Interviewer: The target is a DUF3892 domain-containing protein from Bacillota: MKIVKVKKDNYGDIKQVMFDNGQVASVDKAIRMAAKSEINGVNVGRARNGRQTLRSNPDGQSKNNLMNLPTFE

The starting antibody Fv, numbered sequentially along each chain, is: VH: QVQLQQSGAELVKPGASVKISCKASGYTFTVYTMNWVKQRPGKGLEWIGQIKPRYGKANYNGKFKGKATLTADKSSSTAYMQFSSLTSEDSAVYFCARLNDPPEEGFEYWGQGTTLTVSS VL: DIQMTQTTSSLSASLGDRVSISCRASQDILKELNWYQQKPDGTVKLLIHYASRLASGVPSRFSGSGFGTDYSLTITNLEQEDIATYFCQQDDKNPRTFGAGTKLEIK

This is the structural model for those sequences.
Amino acid sequence: MKIVKVKKDNYGDIKQVMFDNGQVASVDKAIRMAAKSEINGVNVGRARNGRQTLRSNPDGQSKNNLMNLPTFE
Amino acid sequence: QVQLQQSGAELVKPGASVKISCKASGYTFTVYTMNWVKQRPGKGLEWIGQIKPRYGKANYNGKFKGKATLTADKSSSTAYMQFSSLTSEDSAVYFCARLNDPPEEGFEYWGQGTTLTVSS
Amino acid sequence: DIQMTQTTSSLSASLGDRVSISCRASQDILKELNWYQQKPDGTVKLLIHYASRLASGVPSRFSGSGFGTDYSLTITNLEQEDIATYFCQQDDKNPRTFGAGTKLEIK
Repeated sequence: MKIVKVKKDNYGDIKQVMFDNGQVASVDKAIRMAAKSEINGVNVGRARNGRQTLRSNPDGQSKNNLMNLPTFE
Repeated sequence: QVQLQQSGAELVKPGASVKISCKASGYTFTVYTMNWVKQRPGKGLEWIGQIKPRYGKANYNGKFKGKATLTADKSSSTAYMQFSSLTSEDSAVYFCARLNDPPEEGFEYWGQGTTLTVSS
Repeated sequence: DIQMTQTTSSLSASLGDRVSISCRASQDILKELNWYQQKPDGTVKLLIHYASRLASGVPSRFSGSGFGTDYSLTITNLEQEDIATYFCQQDDKNPRTFGAGTKLEIK
């Protein structure tokens, strides 16, 4: 399963993700799924304050980076 | 309609190896992880691990590392679980299972189970 | 690993009864809790996911509740087909873990 679109808040932070089946999840749900290896191309990172984050796997392709994905809404 | 068809029952001796298959149909095999579950009588259910068929990458319950090996053949839409160095503790029914459609979870689709008997 | 405890190993009830089956997690699992039914022939069916969401095709006489560490499955208006063993399972973290099961018998 792969993330194809994102929804960002007013600060540009990803708050929701859309999967290639068209279904939407919160970023917190996506982080839990990524920690269980259920999402392709992403991993769980940590911000400096210790907060878990959703991060793109390094693959050398900027189009696959979460921040470069199309938005929805 | 999603179906998971498992290989038949196995009777093997201690120390042997066995390979159990799970053939998937009714969905795109490479999109979903395949999971494996062990059930011994009176011991409940234990998650063995999962495999991503597209990449061949498996993640294991630490209890089963070194015991089970998960593989997948994309061309036949079949997942495999191989055991080595079998003991009587490995006698169980083994299921393959697929998760619900994301972002939902829970094992919605189950194979019929494969009974493995390890006997001297 | 997260331990899942079903303290009742077997339960006997009459047709038409209401029963509840308890499940406790060793830590908060954020409602990532599923319930399964295993019939005597060995077939397994997802009943409830995310603590309270009914799976497709499951009769509304099944319901789930709970949060944190304490969860329950409730079956109302028991029918003969409800003879089965019921397992809870947490989806919060790998390794996924199951309760030992509660066997329901109809007397």

Designer: Every structure and outcome here comes from computer prediction rather than laboratory measurement.

Interviewer: With H: and L: marking the antibody's heavy and light chains, and target residues unprefixed, the first mutant is H:D101→E with H:P103→R. What happens?

Designer: Both sit in CDR-H3, where H:D101 grazes N21 and H:P103 rests against Q23 and A25. The mutant scores far below the start, which remains the working design. It has no reliable placement on the target. Trading a rigid proline for a long cation may disturb the loop, but the two swaps cannot be separated.

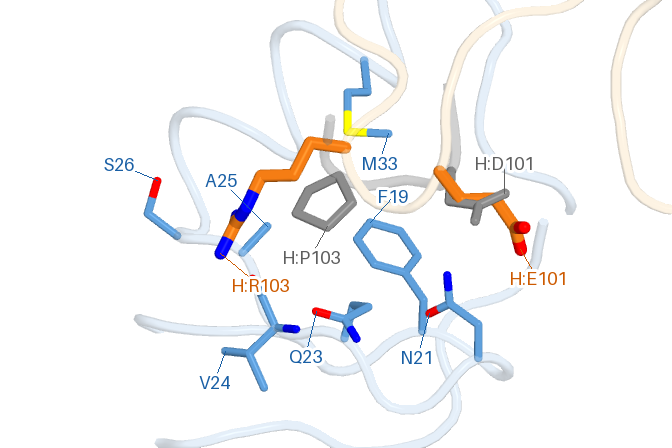
H:P103→R and H:D101→E are overlaid on the earlier pose near N21, Q23 and A25, with old side chains gray, new ones orange and target residues blue. These views use one predicted model apiece and draw its polar contacts as dashes; only those that persist from model to model count as bonds in the text.

Interviewer: What about H:Y32→F, H:Y55→E and L:N94→L?

Designer: H:Y32 in CDR-H1 brushes M1, and H:Y55 in CDR-H2 brushes N40. L:N94 in CDR-L3 lies against K36 and hydrogen-bonds to its backbone. This mutant is predicted to bind better and becomes the working design. H:F32 now packs against M1, H:E55 stays marginal, and L:L94 keeps the K36 packing without the bond. H:K52 also loses its bond to the S37 backbone, so better nonpolar contact may outweigh the polar losses.

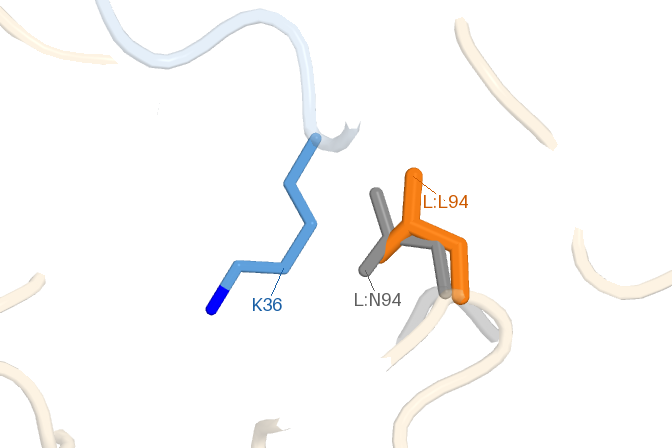
L:N94→L is shown beside K36.

Interviewer: How do H:P103→V, H:E105→R and L:L30→V fare?

Designer: H:P103 contacts Q23 and A25, while H:E105 forms salt bridges with K29 and K36, close to E38. L:L30 in CDR-L1 leans on R32. The swaps are predicted to impair binding severely, and no dependable pose emerges. An arginine facing those lysines is a plausible cause.

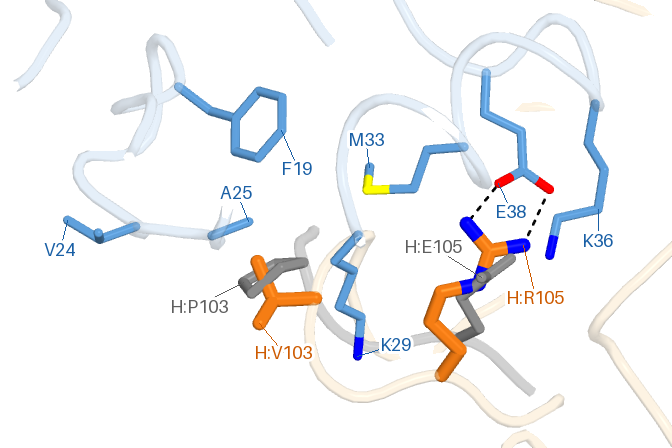
H:P103→V and H:E105→R appear with A25, K29, K36 and E38.

Interviewer: And H:F32→Y, H:N59→Y and H:D101→N?

Designer: H:F32 sits against M1; H:N59 and H:D101 only skim S37 and N21, respectively. The result scores far below the working design. Its placement is uncertain, so the contacts offer no explanation.

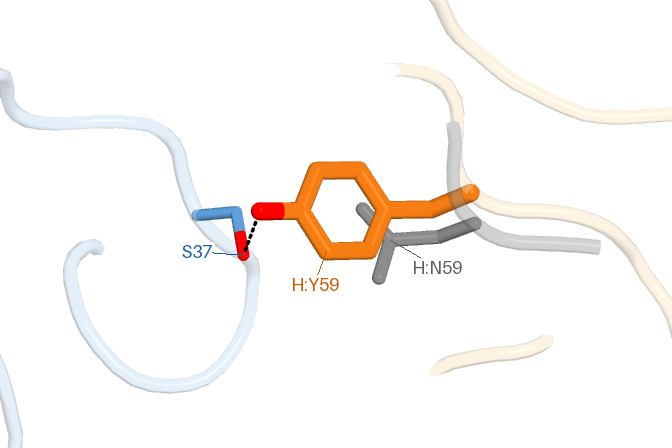
H:N59→Y is drawn next to S37.

Interviewer: What comes of H:T33→N with H:E104→G?

Designer: H:T33 in CDR-H1 just reaches S37, and H:E104 in CDR-H3 has no consistent partner. The pair is predicted to improve binding greatly, and both swaps are carried forward. H:N33 hydrogen-bonds to the S37 backbone, and H:G104 lightly touches M1 and E38. H:K52 and H:R54 gain packing against N40, and H:L99 against M1, although H:P103 loses its packing and H:E105 its K36 bridge. The amide may reach the backbone more easily, while glycine may let the loop settle and removes an acid near E38. Either could account for the gain.

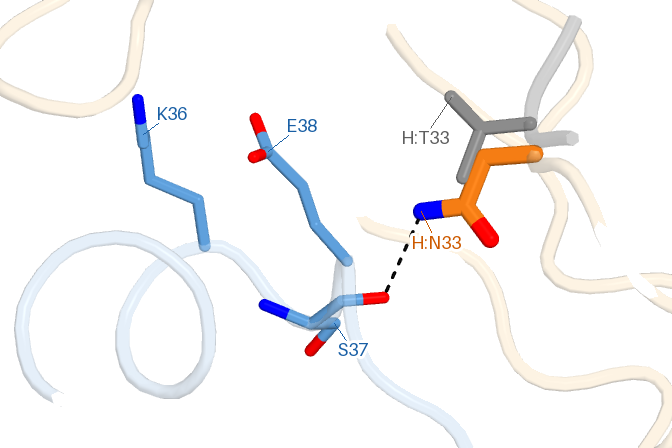
H:T33→N is shown with K36, S37 and E38.

Interviewer: What do H:R54→E and L:D92→L do?

Designer: H:R54 in CDR-H2 rests on N40, and L:D92 in CDR-L3 grazes R32 and K36. The mutant scores above the working design and replaces it. The new residues make the same contacts as the old, which leaves the gain unexplained.

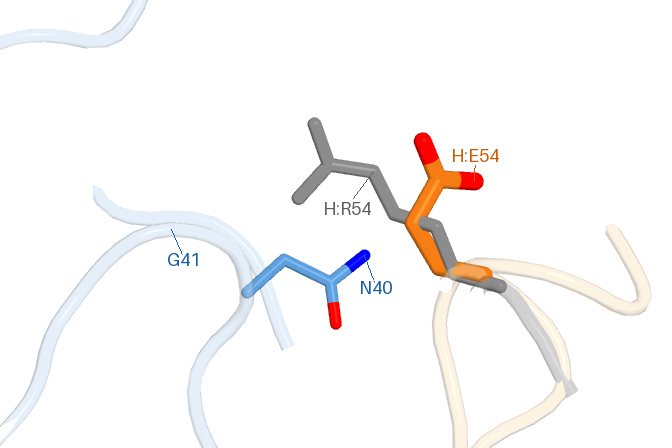
H:R54→E appears beside N40 and G41.

Interviewer: How about H:V31→S, H:L99→K and H:P102→I?

Designer: All three original residues pack against M1. H:V31 also shares a backbone hydrogen bond with it, H:L99 contacts E38, and H:P102 lies against F19 and N21, its backbone bonding to N21. This mutant is predicted to bind much worse. The pose shifts: H:K99 forms a salt bridge with E38, but H:S31 has no stable contact, H:I102 hardly reaches M1, and H:F32 loses its packing there. The new bridge apparently cannot replace the nonpolar cluster around the methionine.

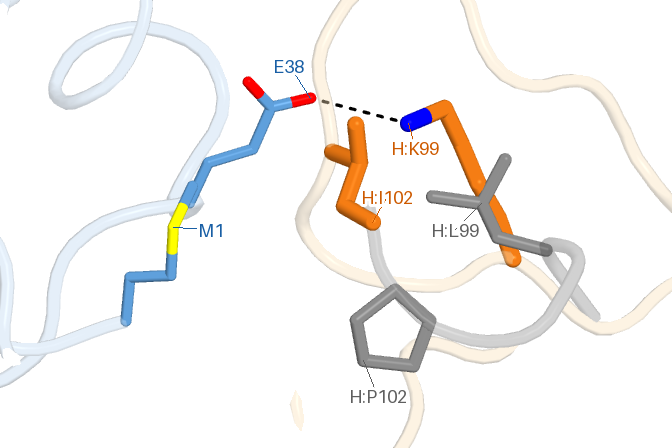
H:P102→I and H:L99→K are shown near M1 and E38, with the old binder overlaid on the new pose.

Interviewer: What follows from H:P102→L, L:E32→R and L:L94→H?

Designer: H:P102 covers M1, F19 and N21, L:E32 in CDR-L1 pairs with K29 and R32, and L:L94 touches K36. Together the swaps score far below the working design, with no trustworthy pose. Reversing the charge opposite two basic residues probably hurts, though the other swaps may contribute.

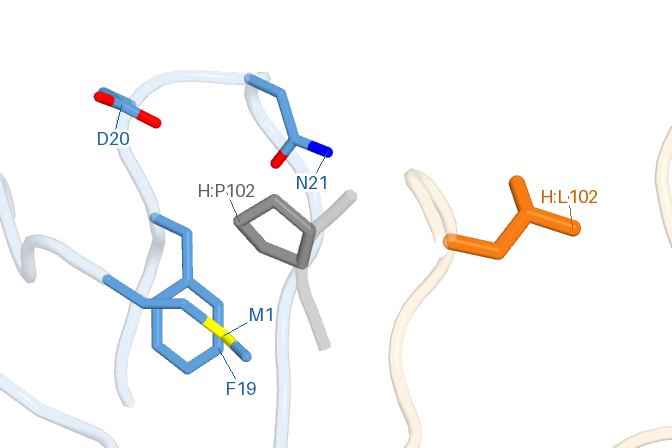
H:P102→L is overlaid on the earlier pose near M1, F19 and N21.

Interviewer: And H:N33→G, H:D101→E and H:P102→N?

Designer: H:N33 bonds to the S37 backbone, H:D101 skims N21, and H:P102 sits on M1, F19 and N21. The combination is predicted to impair binding heavily. H:G33 loses steady contact and H:N102 merely brushes Q23, while the H:E101 backbone bonds to N21. New hydrogen bonds elsewhere seem not to compensate for losing the proline's packing and the H:N33 bond.

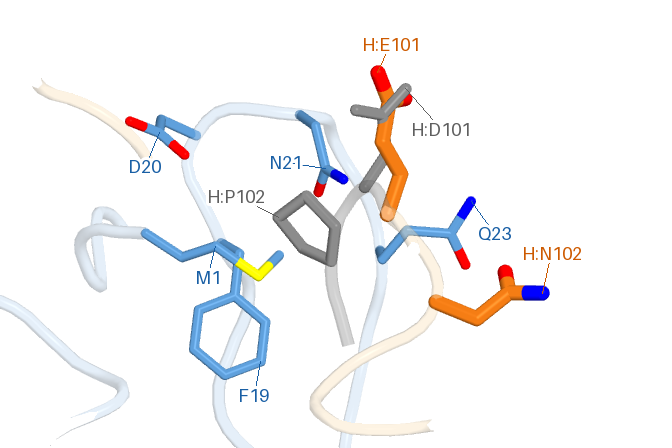
H:P102→N and H:D101→E are drawn with M1, F19, N21 and Q23.

Interviewer: What if H:P102→R comes with L:L94→E?

Designer: The proline occupies that same patch, and the leucine lies along K36. The mutant is predicted to bind far worse. L:E94 still packs against K36 but gains no salt bridge, and H:R102 only grazes Q23. H:L99 loses M1 and H:E105 loses K29, suggesting a disturbance that spreads along CDR-H3.

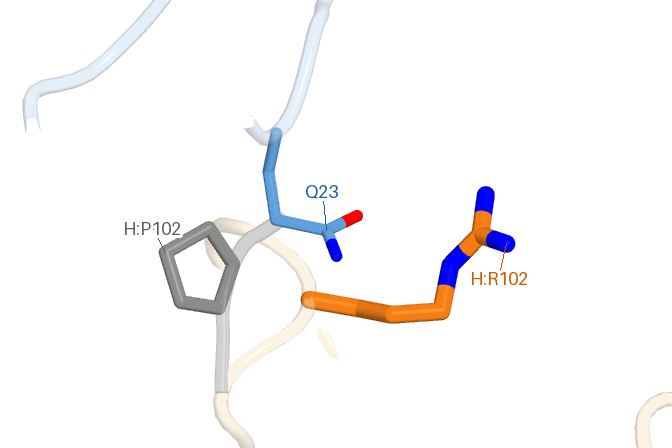
H:P102→R is shown near Q23, with the old binder overlaid on the new pose.

Interviewer: Where do H:K52→N and H:L99→K lead?

Designer: H:K52 in CDR-H2 bonds to the I39 backbone and rests on N40; H:L99 packs against M1 and E38. This pair scores far below the working design. H:N52 hydrogen-bonds to N40, and H:K99 bridges to E38 but sits near the positive K36. That repulsion and the lost M1 packing may cancel the bridge's benefit.

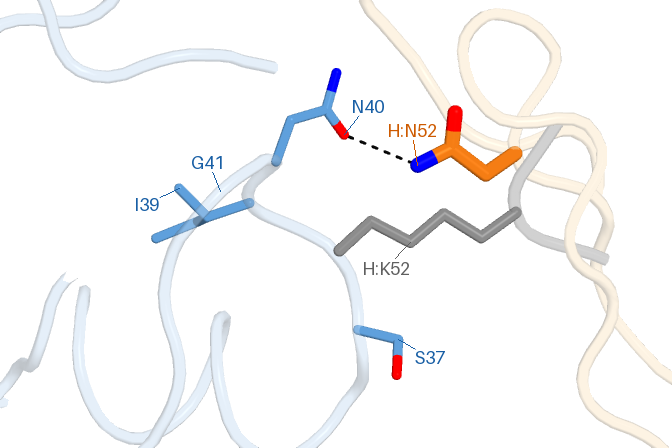
H:K52→N appears among S37, I39, N40 and G41.

Interviewer: What is the effect of H:V31→F and H:E105→I?

Designer: H:V31 meets M1 through both packing and a backbone bond, and H:E105 pairs with K29. The swaps are predicted to impair binding sharply. H:F31 keeps only the backbone bond, H:I105 finds no steady partner, and H:L99 comes off M1. Both the missing salt bridge and the looser fit around M1 could matter.

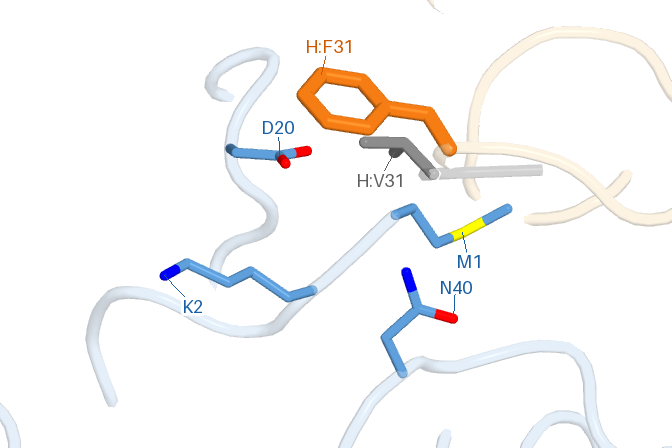
H:V31→F is shown with M1, K2, D20 and N40.

Interviewer: How do H:F32→Y, H:L99→M and L:R96→L compare?

Designer: H:F32 contacts M1, and H:L99 contacts M1 and E38. L:R96 in CDR-L3 forms a salt bridge with E38, despite lying near K36. The mutant scores far below the working design. Both heavy-chain replacements keep their packing, and H:Y32 adds a bond to N21, but L:L96 only skims K36. Leaving E38 without its partner is a likely cost, though the backbone bonds from H:T30 to N40 and H:P102 to N21 also disappear.

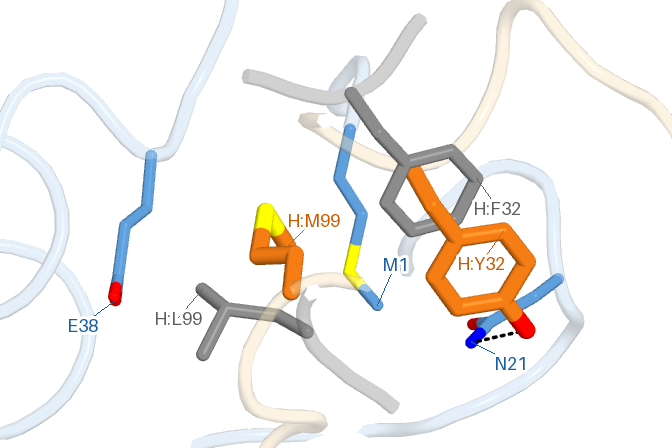
H:L99→M and H:F32→Y are drawn beside M1, N21 and E38.

Interviewer: What about H:Q50→M with H:K52→D?

Designer: These CDR-H2 residues hydrogen-bond to the target backbone, H:Q50 at K36 and H:K52 at I39, and the lysine also leans on N40. The mutant is predicted to bind much worse. H:M50 brushes K36 and S37, H:D52 has no stable contact, and H:T30 and H:E54 lose their hold on N40. Neither new side chain can donate a hydrogen bond to a backbone carbonyl, which may explain the drop.

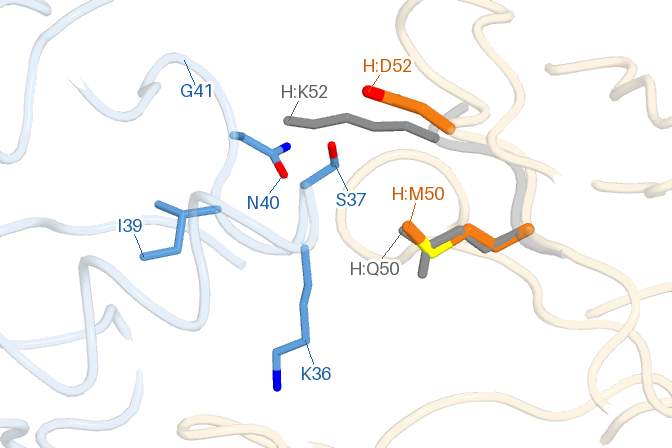
H:K52→D and H:Q50→M appear with K36, S37, I39 and N40.

Interviewer: And H:K52→E with H:L99→E?

Designer: H:K52 engages I39 and N40, while H:L99 lies against M1 and E38. These swaps are predicted to impair binding greatly, and the pose is unresolved. Plausibly, the first removes a hydrogen-bond donor and the second puts an acid beside E38.

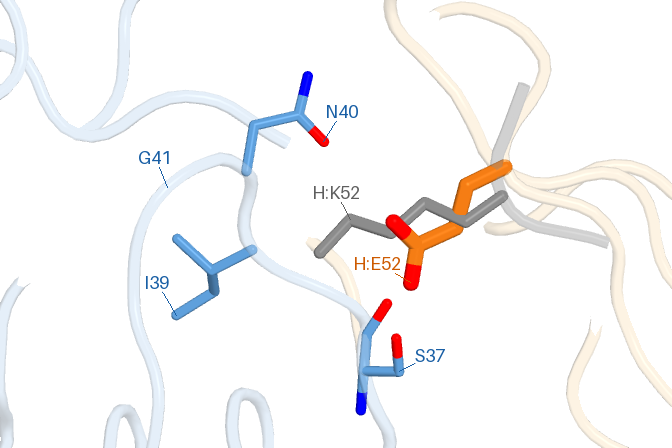
H:K52→E is overlaid on the earlier pose near S37, I39 and N40.

Interviewer: What happens with H:P102→N and L:D91→E?

Designer: H:P102 rests on M1, F19 and N21. L:D91 in CDR-L3 holds K36 by a salt bridge and a backbone bond, with E38 nearby. The mutant scores below the working design, though by less than the earlier one containing H:P102→N. L:E91 preserves the aspartate's contacts, whereas H:N102 just reaches Q23, H:L99 loses M1 and H:E105 loses K29. H:P103 gains F19 and Q23, and the H:D101 backbone bonds to N21, perhaps cushioning the loss.

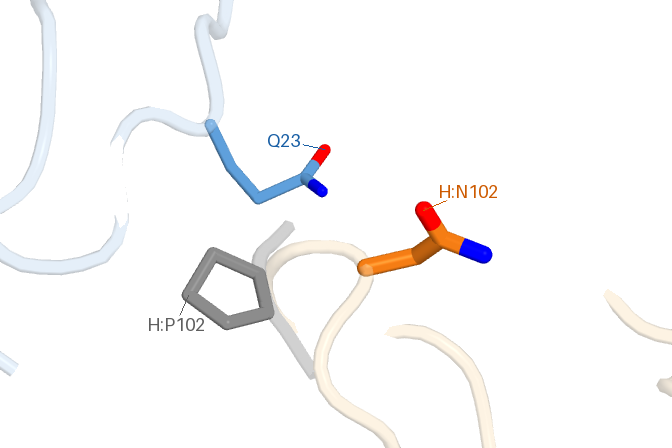
H:P102→N is shown by Q23, with the old binder overlaid on the new pose.

Interviewer: How do H:E105→Q and L:E32→F turn out?

Designer: Both glutamates form salt bridges with K29, and L:E32 also pairs with R32. The mutant is predicted to bind far worse and cannot be placed reliably. Neither swap adds a positive charge, so simply removing the acids may be costly, although the ring's bulk could also interfere.

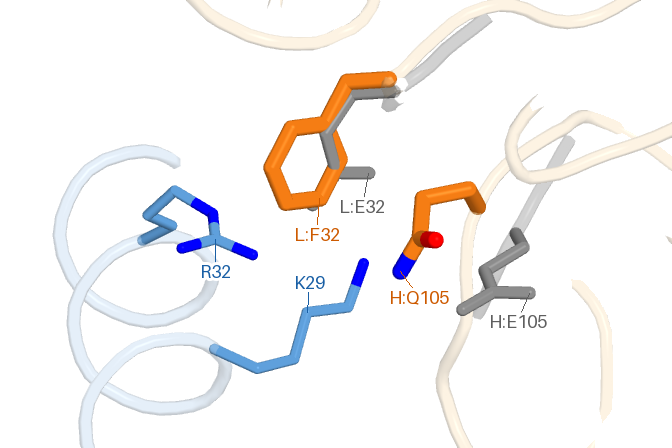
L:E32→F and H:E105→Q are overlaid on the earlier pose beside K29 and R32.

Interviewer: Which design is best overall?

Designer: The one carrying H:Y32→F, H:T33→N, H:R54→E, H:Y55→E, H:E104→G, L:D92→L and L:N94→L. It scores far above the start and has a confidently predicted interface. Its sequence is: VH: QVQLQQSGAELVKPGASVKISCKASGYTFTVFNMNWVKQRPGKGLEWIGQIKPEEGKANYNGKFKGKATLTADKSSSTAYMQFSSLTSEDSAVYFCARLNDPPGEGFEYWGQGTTLTVSS VL: DIQMTQTTSSLSASLGDRVSISCRASQDILKELNWYQQKPDGTVKLLIHYASRLASGVPSRFSGSGFGTDYSLTITNLEQEDIATYFCQQDLKLPRTFGAGTKLEIK

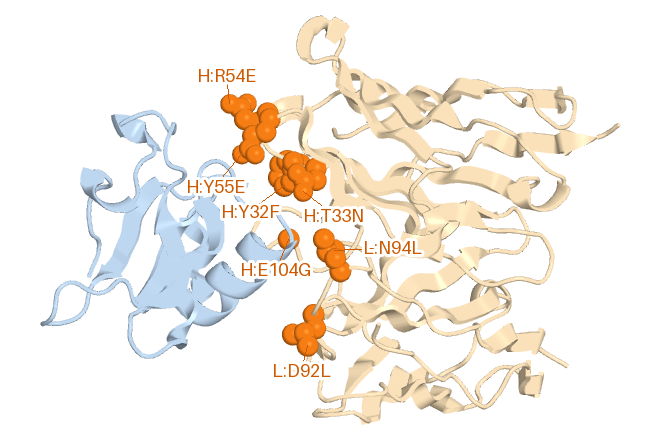
The whole final complex shows the target in pale blue and the binder in pale orange, with side chains that differ from the start as orange spheres.

Interviewer: What does this target want from a binder?

Designer: Every mutant combines swaps, so the needs of single positions are inferences. The predictions favor a nonpolar cluster around M1, built from H:V31, H:F32, H:L99 and H:P102, with the proline also covering F19 and N21. Along the backbone from K36 to I39, they favor hydrogen-bond donors at H:N33, H:Q50 and H:K52, accompanied by a small, flexible H:G104 in CDR-H3.

They also favor matched charges: acids at H:E105 and L:E32 facing K29 and R32, an acid at L:D91 for K36, and a basic L:R96 for E38. Leucines L:L30 and L:L94 add packing against R32 and K36.

The predictions argue against replacing H:P102, putting a charge at H:L99, shortening H:K52 or making it acidic, and neutralizing or reversing the salt-bridge partners. A new polar contact is generally a poor trade when it costs packing around M1.